Client: My target is an SgcJ/EcaC family oxidoreductase from Actinomycetes, possibly just one domain of it: MKIRSKLFVPRPMNPGGVLGMYSRTTTTTKGKTMASNAITEDTAVLDVLAEVYQAWADNDADAFTSHYTTDATAVMPGTFHADRDAIHSYMAAAFAGPMKGTRAIDTPLSVRVVGNMAIVVSDSDIVAADASDLADARKARATWVLVKQDDRWLITAYANCAR

My starting design is an 83-residue minibinder: GRFAVFVEDELGILAIFFDAEGRLLEAQPRVRELAERIAEAIREEIRRNPDLARDPERMERFFRENFPDYDEDSVDIVPLPPR

Here is the predicted structure of the unmutated complex.
């Protein structure tokens, strides 16, 4: 029985759900919070995820893990990485093997910033770099926990499940 | 050199890490028994054929011959650069 599909099998993909696919939690006091620090922090947090997935597309494990705290954890079905070094080792090997030439499309569903902590829920679809859509993508839903350290948002926990 | 074996199953893609001598460095609990079987088989073969650790094509062939229940669709063997 064929067990191993390539991690990423391209197929036609509906490009919908770009805008309005995530909820934003903002502090509202008399309607003046739209340009608040919370909106600026939401953007900064989402930029981290975008940079992480650009590093993925570049197959660059150093850049990928540069966005993680030293003690960050990552959990996926059947897999637990206990710190940044473990995450780096996995990604460096995967970029030389089964994840080589793949890219991710990440669609935020929810962004919540509370002080120096942020929680993002997103749908992550991994495809071959030459895929025209995400129909055959490996599909996951992920929770990202970030902390702000020295004015930088860093990922400190990641967990996903299949969707 | 060092290498990784990636095993895909219904849960995901799991990595097993080995040093150049075939010693097990790291494995997730779900694949630890398999990782130990691989390590034993590889160390025994390296004793007879020391070039195995330096030849990814021979490593792939060795794996297919000794673990026939795992084909290329479920297992990748990835040479790793020196650290």
């Amino acid at each position: 029985m064929k067990i191993r599909s390539k991690l990423f099998v391209p197929r036609p993909m509906n490009p919908g759900g770009v805008l309005g696919m995530y909820s934003r939690t903002t502090t509202t006091t008399k309607g003046k919070t739209m340009a608040s620090n919370a909106i600026t922090e939401d953007t900064a947090v989402l930029d981290v995820l975008a940079e992480v997935y650009q590093a993925w597309a570049d197959n660059d494990a150093d850049a990928f893990t540069s966005h993680y705290t030293t003690d960050a954890t990552a959990v996926m079905p059947g897999t637990f990485h206990a710190d940044r070094d473990a995450i780096h080792s996995y990604m460096a090997a995967a970029f030389a093997g089964p994840m080589k030439g793949t890219r991710a499309i990440d669609t935020p569903l929810s962004v919540r910033v509370v002080g120096n902590m942020a929680i993002v829920v997103s749908d992550s679809d991994i495809v071959a770099a030459d895929a025209s859509d995400l129909a055959d993508a490996r599909k996951a839903r992920a929770t990202w926990v970030l902390v702000k350290q020295d004015d930088r948002w860093l990922i400190t926990a990641y967990a996903n499940c299949a969707r | 050199g060092r290498f990784a074996v990636f095993v895909e199953d219904e849960l995901g893609i799991l990595a097993i890490f080995f040093d150049a001598e075939g010693r097990l460095l790291e494995a997730q609990p779900r694949v630890r028994e398999l990782a130990e079987r691989i390590a034993e088989a590889i160390r025994e073969e390296i004793r007879r054929n020391p070039d195995l650790a330096r030849d990814p094509e021979r490593m792939e062939r060795f794996f297919r011959e000794n673990f026939p229940d795992y084909d290329e669709d479920s297992v990748d063997i990835v040479p790793l650069p020196p650290r």

How does it sit?

Consultant: All the structures and binding effects here are computed, with no measurement behind them. The binder lays its strands against a target helix and the neighbouring loops. Binder Phe6, on the first strand, rests against target Tyr90, Ala93, Ala94 and Pro98. On the second, Ile13 makes a backbone hydrogen bond to target Tyr90 and leans on Pro98, while Ala15 meets target Tyr90 and Phe17 meets target Ala93. Binder Val78 covers target Ala96 and Gly97, and binder Leu80 also reaches Ala93.

Nearby, binder Leu11 and Leu14 lie against target Pro77 and Gly78, respectively. Binder Gln28 hydrogen-bonds to the backbone of target Phe80, and binder Glu8 forms a salt bridge with target Arg138.

Client: What does p.Glu8Gln + p.Leu14Gln do to the binder?

Consultant: The modelled interface improves, and this mutant becomes the incumbent. Neutral Gln8 gives up the salt bridge and only grazes target Arg138. Position 14 trades nonpolar contact with target Gly78 for a hydrogen bond to Thr79. That bond may outweigh the loss, though the swaps are not separated.

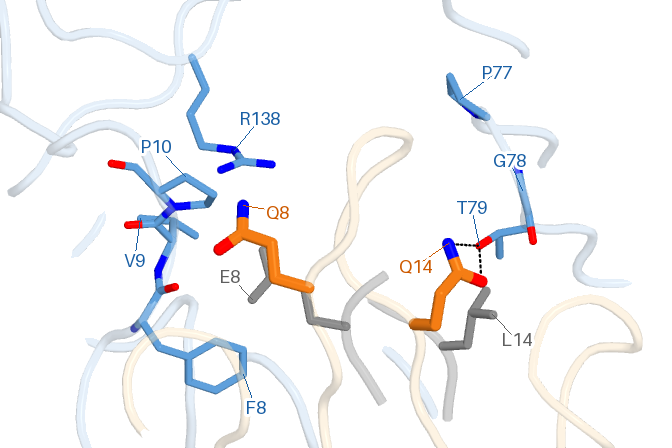
Swaps p.Glu8Gln + p.Leu14Gln near target Gly78, Thr79 and Arg138, with old side chains gray, new ones orange and target residues blue. The close-ups each come from a single predicted structure, whose polar contacts are dashed; the text follows the consensus of the predictions, so the two can differ.

Client: And p.Ala15Val + p.Gln28Asp + p.Arg30Gln + p.Pro79Asp?

Consultant: Computed binding goes down sharply. Binder Val15 still meets target Tyr90, and Gln30 gains a backbone hydrogen bond with target Gly78. But the shorter Asp28 bonds to target Thr79 instead of the Phe80 backbone, and binder Val78 leaves target Gly97. Losing glutamine's reach may matter, as may crowding at position 15.

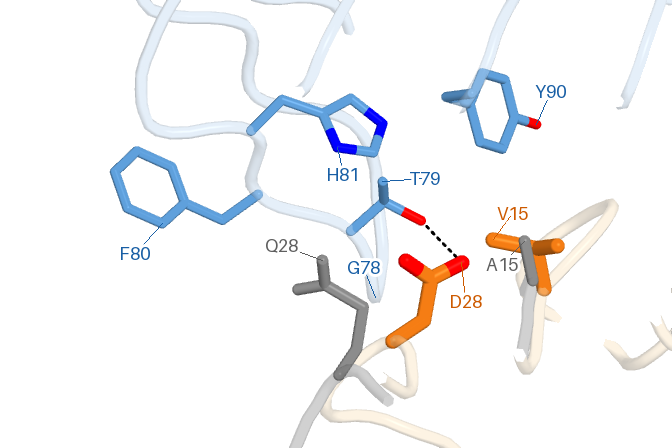
Swaps p.Gln28Asp + p.Ala15Val with target Thr79, Phe80 and Tyr90.

Client: How about p.Ala4Val + p.Ala15Trp + p.Asp73Asn + p.Ser74Ile?

Consultant: It is predicted to bind far more weakly, with no reliable placement on the target. Binder Ala15 sits against target Tyr90, where tryptophan may not fit. Neutralizing binder Asp73 also removes the charge that pairs with target Lys6.

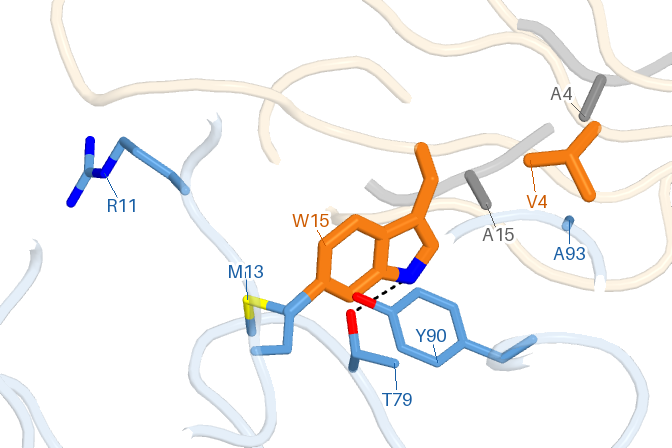
Swaps p.Ala15Trp + p.Ala4Val near target Tyr90 and Ala93.

Client: What of p.Gln8Glu + p.Asp71Pro + p.Glu72Pro + p.Val75Asp?

Consultant: This set is predicted to boost binding and becomes the incumbent. Binder Glu8 recovers its salt bridge to target Arg138. As the binder shifts, its Asp75 settles against target Gly97 and its Arg30 against Gly78, while Ile13 and Val78 lose target Pro98 and Gly97, respectively. The prolines make no lasting contact but may stiffen their loop. No single swap can take the credit.

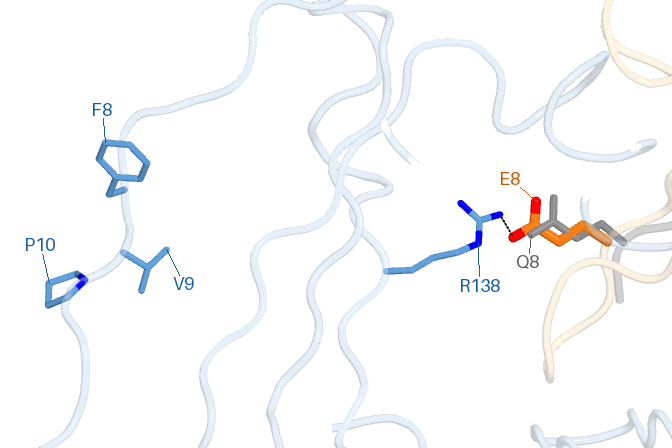
Swap p.Gln8Glu with target Phe8, Val9, Pro10 and Arg138.

Client: Take p.Ala4Ile + p.Ile13Glu.

Consultant: The modelled interface deteriorates badly, leaving no dependable pose. Binder Ile13 now lies against target Arg138, so glutamate might seem a natural partner, but it also brings a charge close to the nonpolar patch around target Tyr90. Alternatively, Ile4 may be too bulky where alanine just brushes target Ala93.

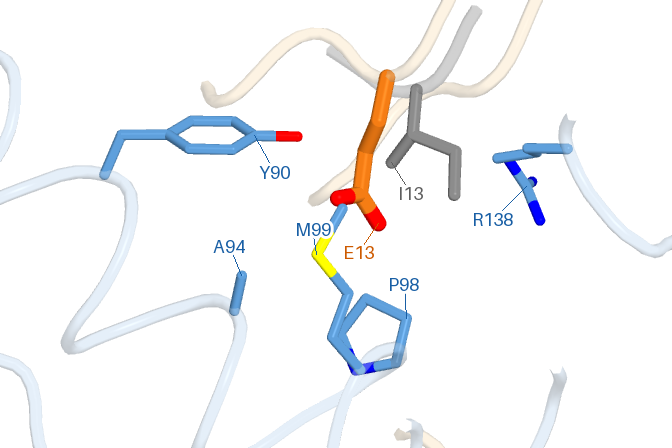
Swap p.Ile13Glu, laid onto the earlier pose, with target Tyr90, Pro98, Met99 and Arg138.

Client: What happens with p.Phe6Tyr + p.Gln14Met?

Consultant: Computed binding goes down steeply, and the docking is uncertain. Tyrosine adds a hydroxyl to a ring nestled among target Tyr90, Ala93, Ala94 and Pro98, where it may lack a partner. Methionine cannot replace binder Gln14's hydrogen bond to target Thr79.

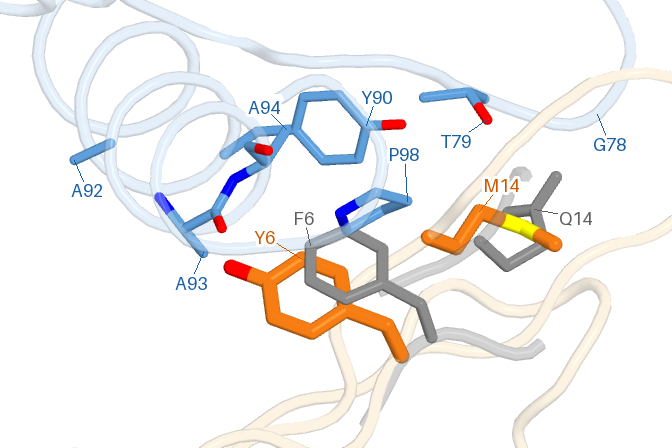
Swaps p.Phe6Tyr + p.Gln14Met, laid onto the earlier pose, with target Thr79, Tyr90, Ala93 and Pro98.

Client: And p.Glu8Arg + p.Leu11Phe + p.Asp76Asn + p.Leu80Val?

Consultant: The mutant is predicted to bind much more weakly and has no clear position. Binder Arg8 would face target Arg138, plausibly turning attraction into repulsion. The leucines that meet target Pro77 and Ala93 also change shape.

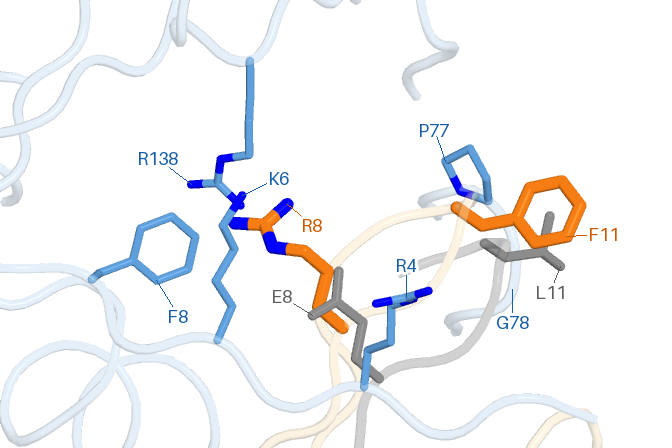
Swaps p.Glu8Arg + p.Leu11Phe near target Pro77, Gly78 and Arg138.

Client: What about p.Leu11Asp + p.Leu80Glu?

Consultant: The pair is predicted to diminish binding greatly, and no convincing complex forms. These binder leucines cover target Pro77 and Ala93, whose side chains offer nothing to a carboxylate. At least one position probably needs to stay nonpolar.

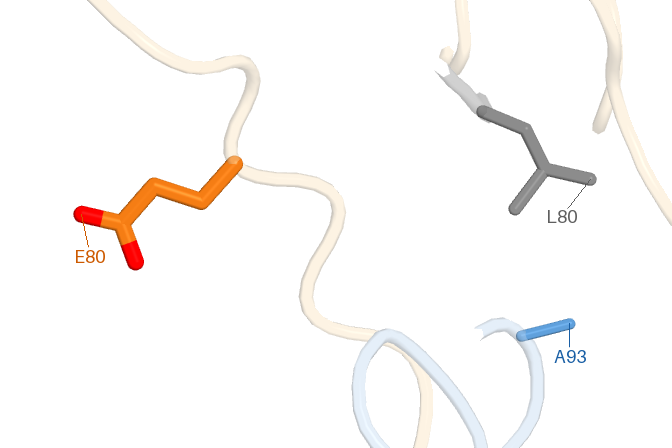
Swap p.Leu80Glu, laid onto the earlier pose, beside target Ala93.

Client: How does p.Glu10Pro + p.Gln14Asp + p.Glu21Asp + p.Asp75Val fare?

Consultant: Computed binding goes down. Binder Asp14 keeps the hydrogen bond to target Thr79. Val75 gives up target Gly97, which binder Val78 picks up as the pose moves. These exchanges do not clearly explain the decline.

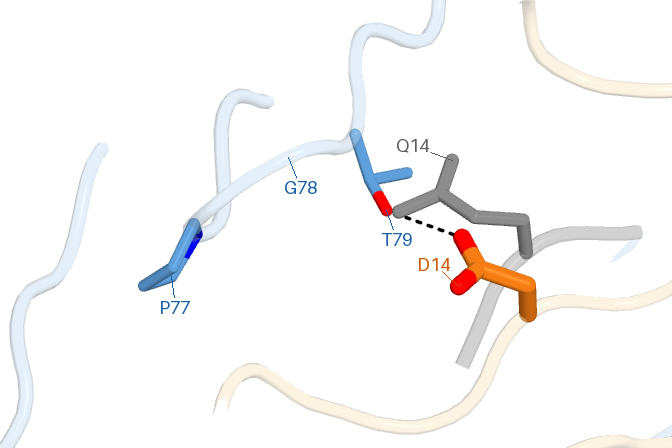
Swap p.Gln14Asp with target Pro77, Gly78 and Thr79.

Client: And p.Phe17Arg + p.Asp75Ser?

Consultant: The modelled interface deteriorates severely, with no trustworthy pose. Arginine replaces a ring lying on target Ala93, and its charge probably suits that methyl group poorly. Serine also alters the binder's contact point with target Gly97.

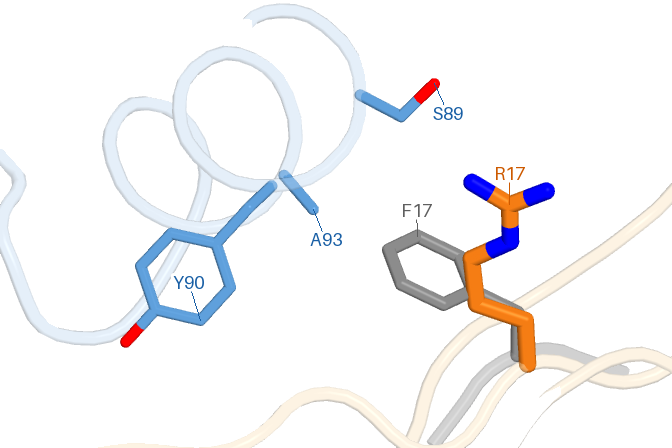
Swap p.Phe17Arg, laid onto the earlier pose, with target Ser89, Tyr90 and Ala93.

Client: Consider p.Glu8Met + p.Phe17Ile + p.Gln28Lys + p.Arg83Glu.

Consultant: Together they are predicted to diminish binding heavily, leaving the placement unresolved. They remove the charge facing target Arg138, the ring on target Ala93 and the amide bonded to target Phe80. Since Gln8 is tolerated without the salt bridge, that loss alone seems an unlikely cause.

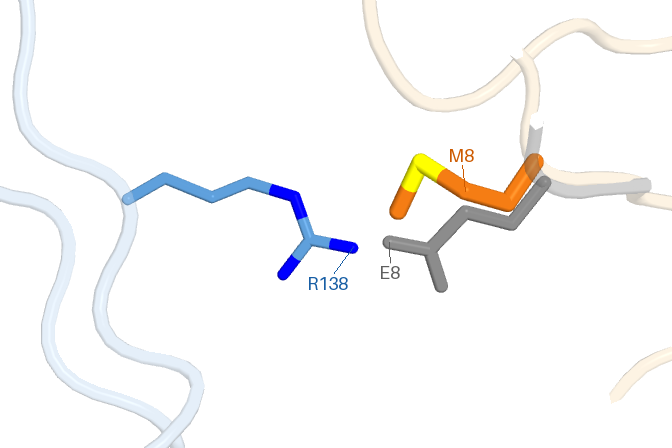
Swap p.Glu8Met, laid onto the earlier pose, beside target Arg138.

Client: What does p.Phe6Trp + p.Leu11Phe + p.Leu80Gln + p.Arg83Lys give?

Consultant: A mutant predicted to bind far more weakly, with no settled pose. Tryptophan may overfill binder Phe6's place between target Tyr90 and Pro98. Meanwhile, a ring replaces the leucine on target Pro77, and a polar amide replaces the one on Ala93.

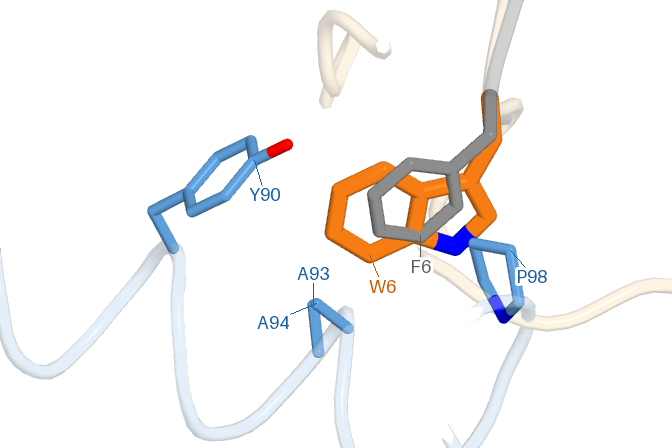
Swap p.Phe6Trp, laid onto the earlier pose, with target Tyr90, Ala93, Ala94 and Pro98.

Client: And p.Leu11Glu + p.Ile13Leu + p.Gln28Phe + p.Asp75Pro?

Consultant: Computed binding goes down a long way, and the binder cannot be placed with confidence. Position 11 again brings an acid to target Pro77, and phenylalanine at 28 has no side-chain group to bond with the target Phe80 backbone. Either could contribute, as could the other swaps.

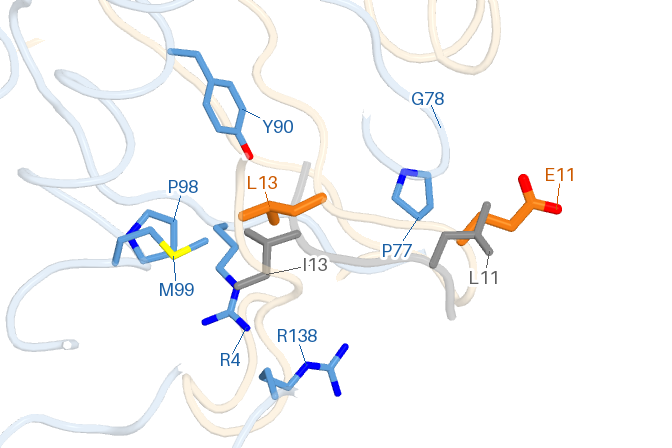
Swaps p.Ile13Leu + p.Leu11Glu near target Pro77, Tyr90, Pro98 and Arg138.

Client: How about p.Phe6Met + p.Glu8Trp + p.Val78Leu + p.Leu80Phe?

Consultant: The modelled interface deteriorates drastically, and its geometry is uncertain. The binder loses its ring against target Tyr90 and its charge opposite Arg138, while larger side chains face target Ala96 and Ala93. Hydrophobicity without the matching shape seems insufficient.

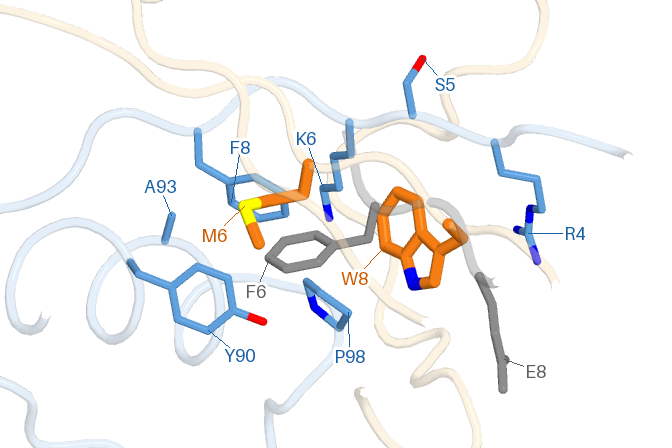
Swaps p.Phe6Met + p.Glu8Trp near target Tyr90, Ala93 and Pro98.

Client: What of p.Val7Phe + p.Ile13Met + p.Leu24Val + p.Ile38Phe?

Consultant: It is predicted to bind more tightly and takes over as the incumbent. Binder Met13 lies against target Pro98 and Met99, replacing isoleucine's contact with Arg138 and backbone bond to Tyr90. Binder Gln14 now hydrogen-bonds to the target Pro77 backbone, while binder Arg30 leaves Gly78. Methionine's flexible reach may suit this nonpolar loop. The other swaps make no lasting target contact, but could help through the fold.

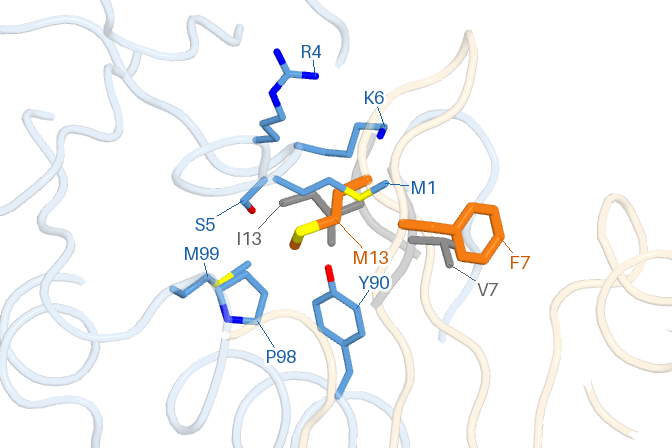
Swaps p.Ile13Met + p.Val7Phe near target Tyr90, Pro98 and Met99.

Client: And p.Gln14Met + p.Phe17Leu?

Consultant: These are predicted to diminish binding. Binder Met14 loses the bond to target Pro77 and merely skims Thr79 and Tyr90. Leu17 leaves target Ala93 and only brushes Ser89. The pose shifts and binder Arg30 bonds to the target Gly78 backbone, apparently without making up the loss.

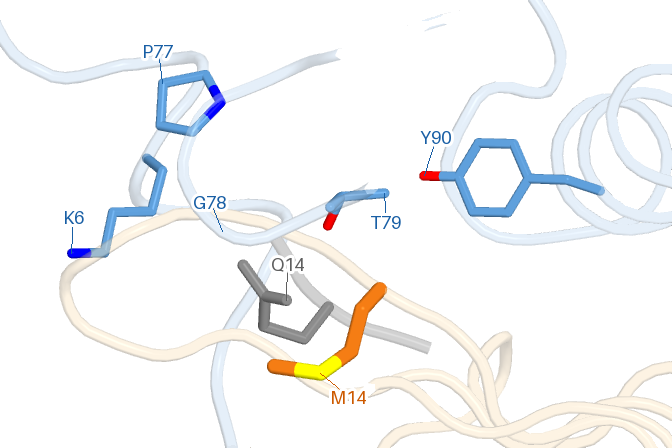
Swap p.Gln14Met with target Pro77, Gly78, Thr79 and Tyr90.

Client: What about p.Ala15Met + p.Asp73Ser + p.Asp76Thr + p.Leu80Phe?

Consultant: Computed binding goes down sharply. Yet binder Met15 still meets target Tyr90, and the new ring at 80 spreads over target Ser89, Ala92 and Ala93. Thr76 loses only a faint touch on target Pro98. The contacts do not explain the drop, though every mutant enlarging binder Ala15 fares badly.

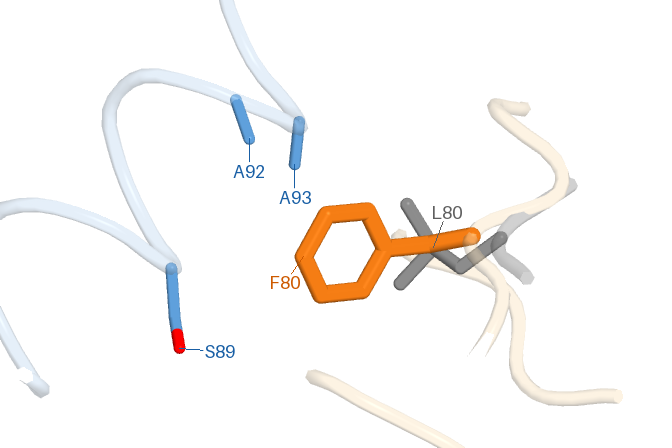
Swap p.Leu80Phe with target Ser89, Ala92 and Ala93.

Client: Which design comes out best?

Consultant: The incumbent, carrying p.Val7Phe + p.Ile13Met + p.Leu14Gln + p.Leu24Val + p.Ile38Phe + p.Asp71Pro + p.Glu72Pro + p.Val75Asp. It has a confidently modelled interface and is predicted to bind far more tightly than the start: GRFAVFFEDELGMQAIFFDAEGRVLEAQPRVRELAERFAEAIREEIRRNPDLARDPERMERFFRENFPDYPPDSDDIVPLPPR

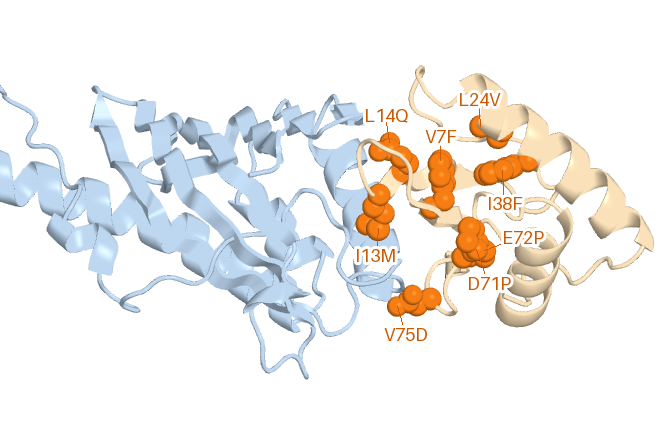
The whole final complex, target pale blue and binder pale orange, with side chains that differ from the start as orange spheres.

Client: So what does this target want from a binder?

Consultant: The predictions favor closely fitted nonpolar cover for its helix and loops. That means binder Phe6 against target Tyr90, Ala93, Ala94 and Pro98, with a small Ala15 beside Tyr90. Binder Phe17 and Leu80 cover target Ala93, Val78 covers target Ala96, Leu11 meets target Pro77, and Met13 reaches target Pro98 and Met99.

Around these, they favor binder Gln14 and Gln28 for hydrogen bonds to the target backbone at Pro77 and Phe80. The best design also has Asp75 by target Gly97 and Glu8 opposite target Arg138, although that salt bridge appears dispensable.

They disfavor charge at binder positions 11, 13, 17 and 80, extra bulk at 15, and replacing Phe6 or Gln28. Because the swaps come in groups, each warning is an inference from the company it keeps.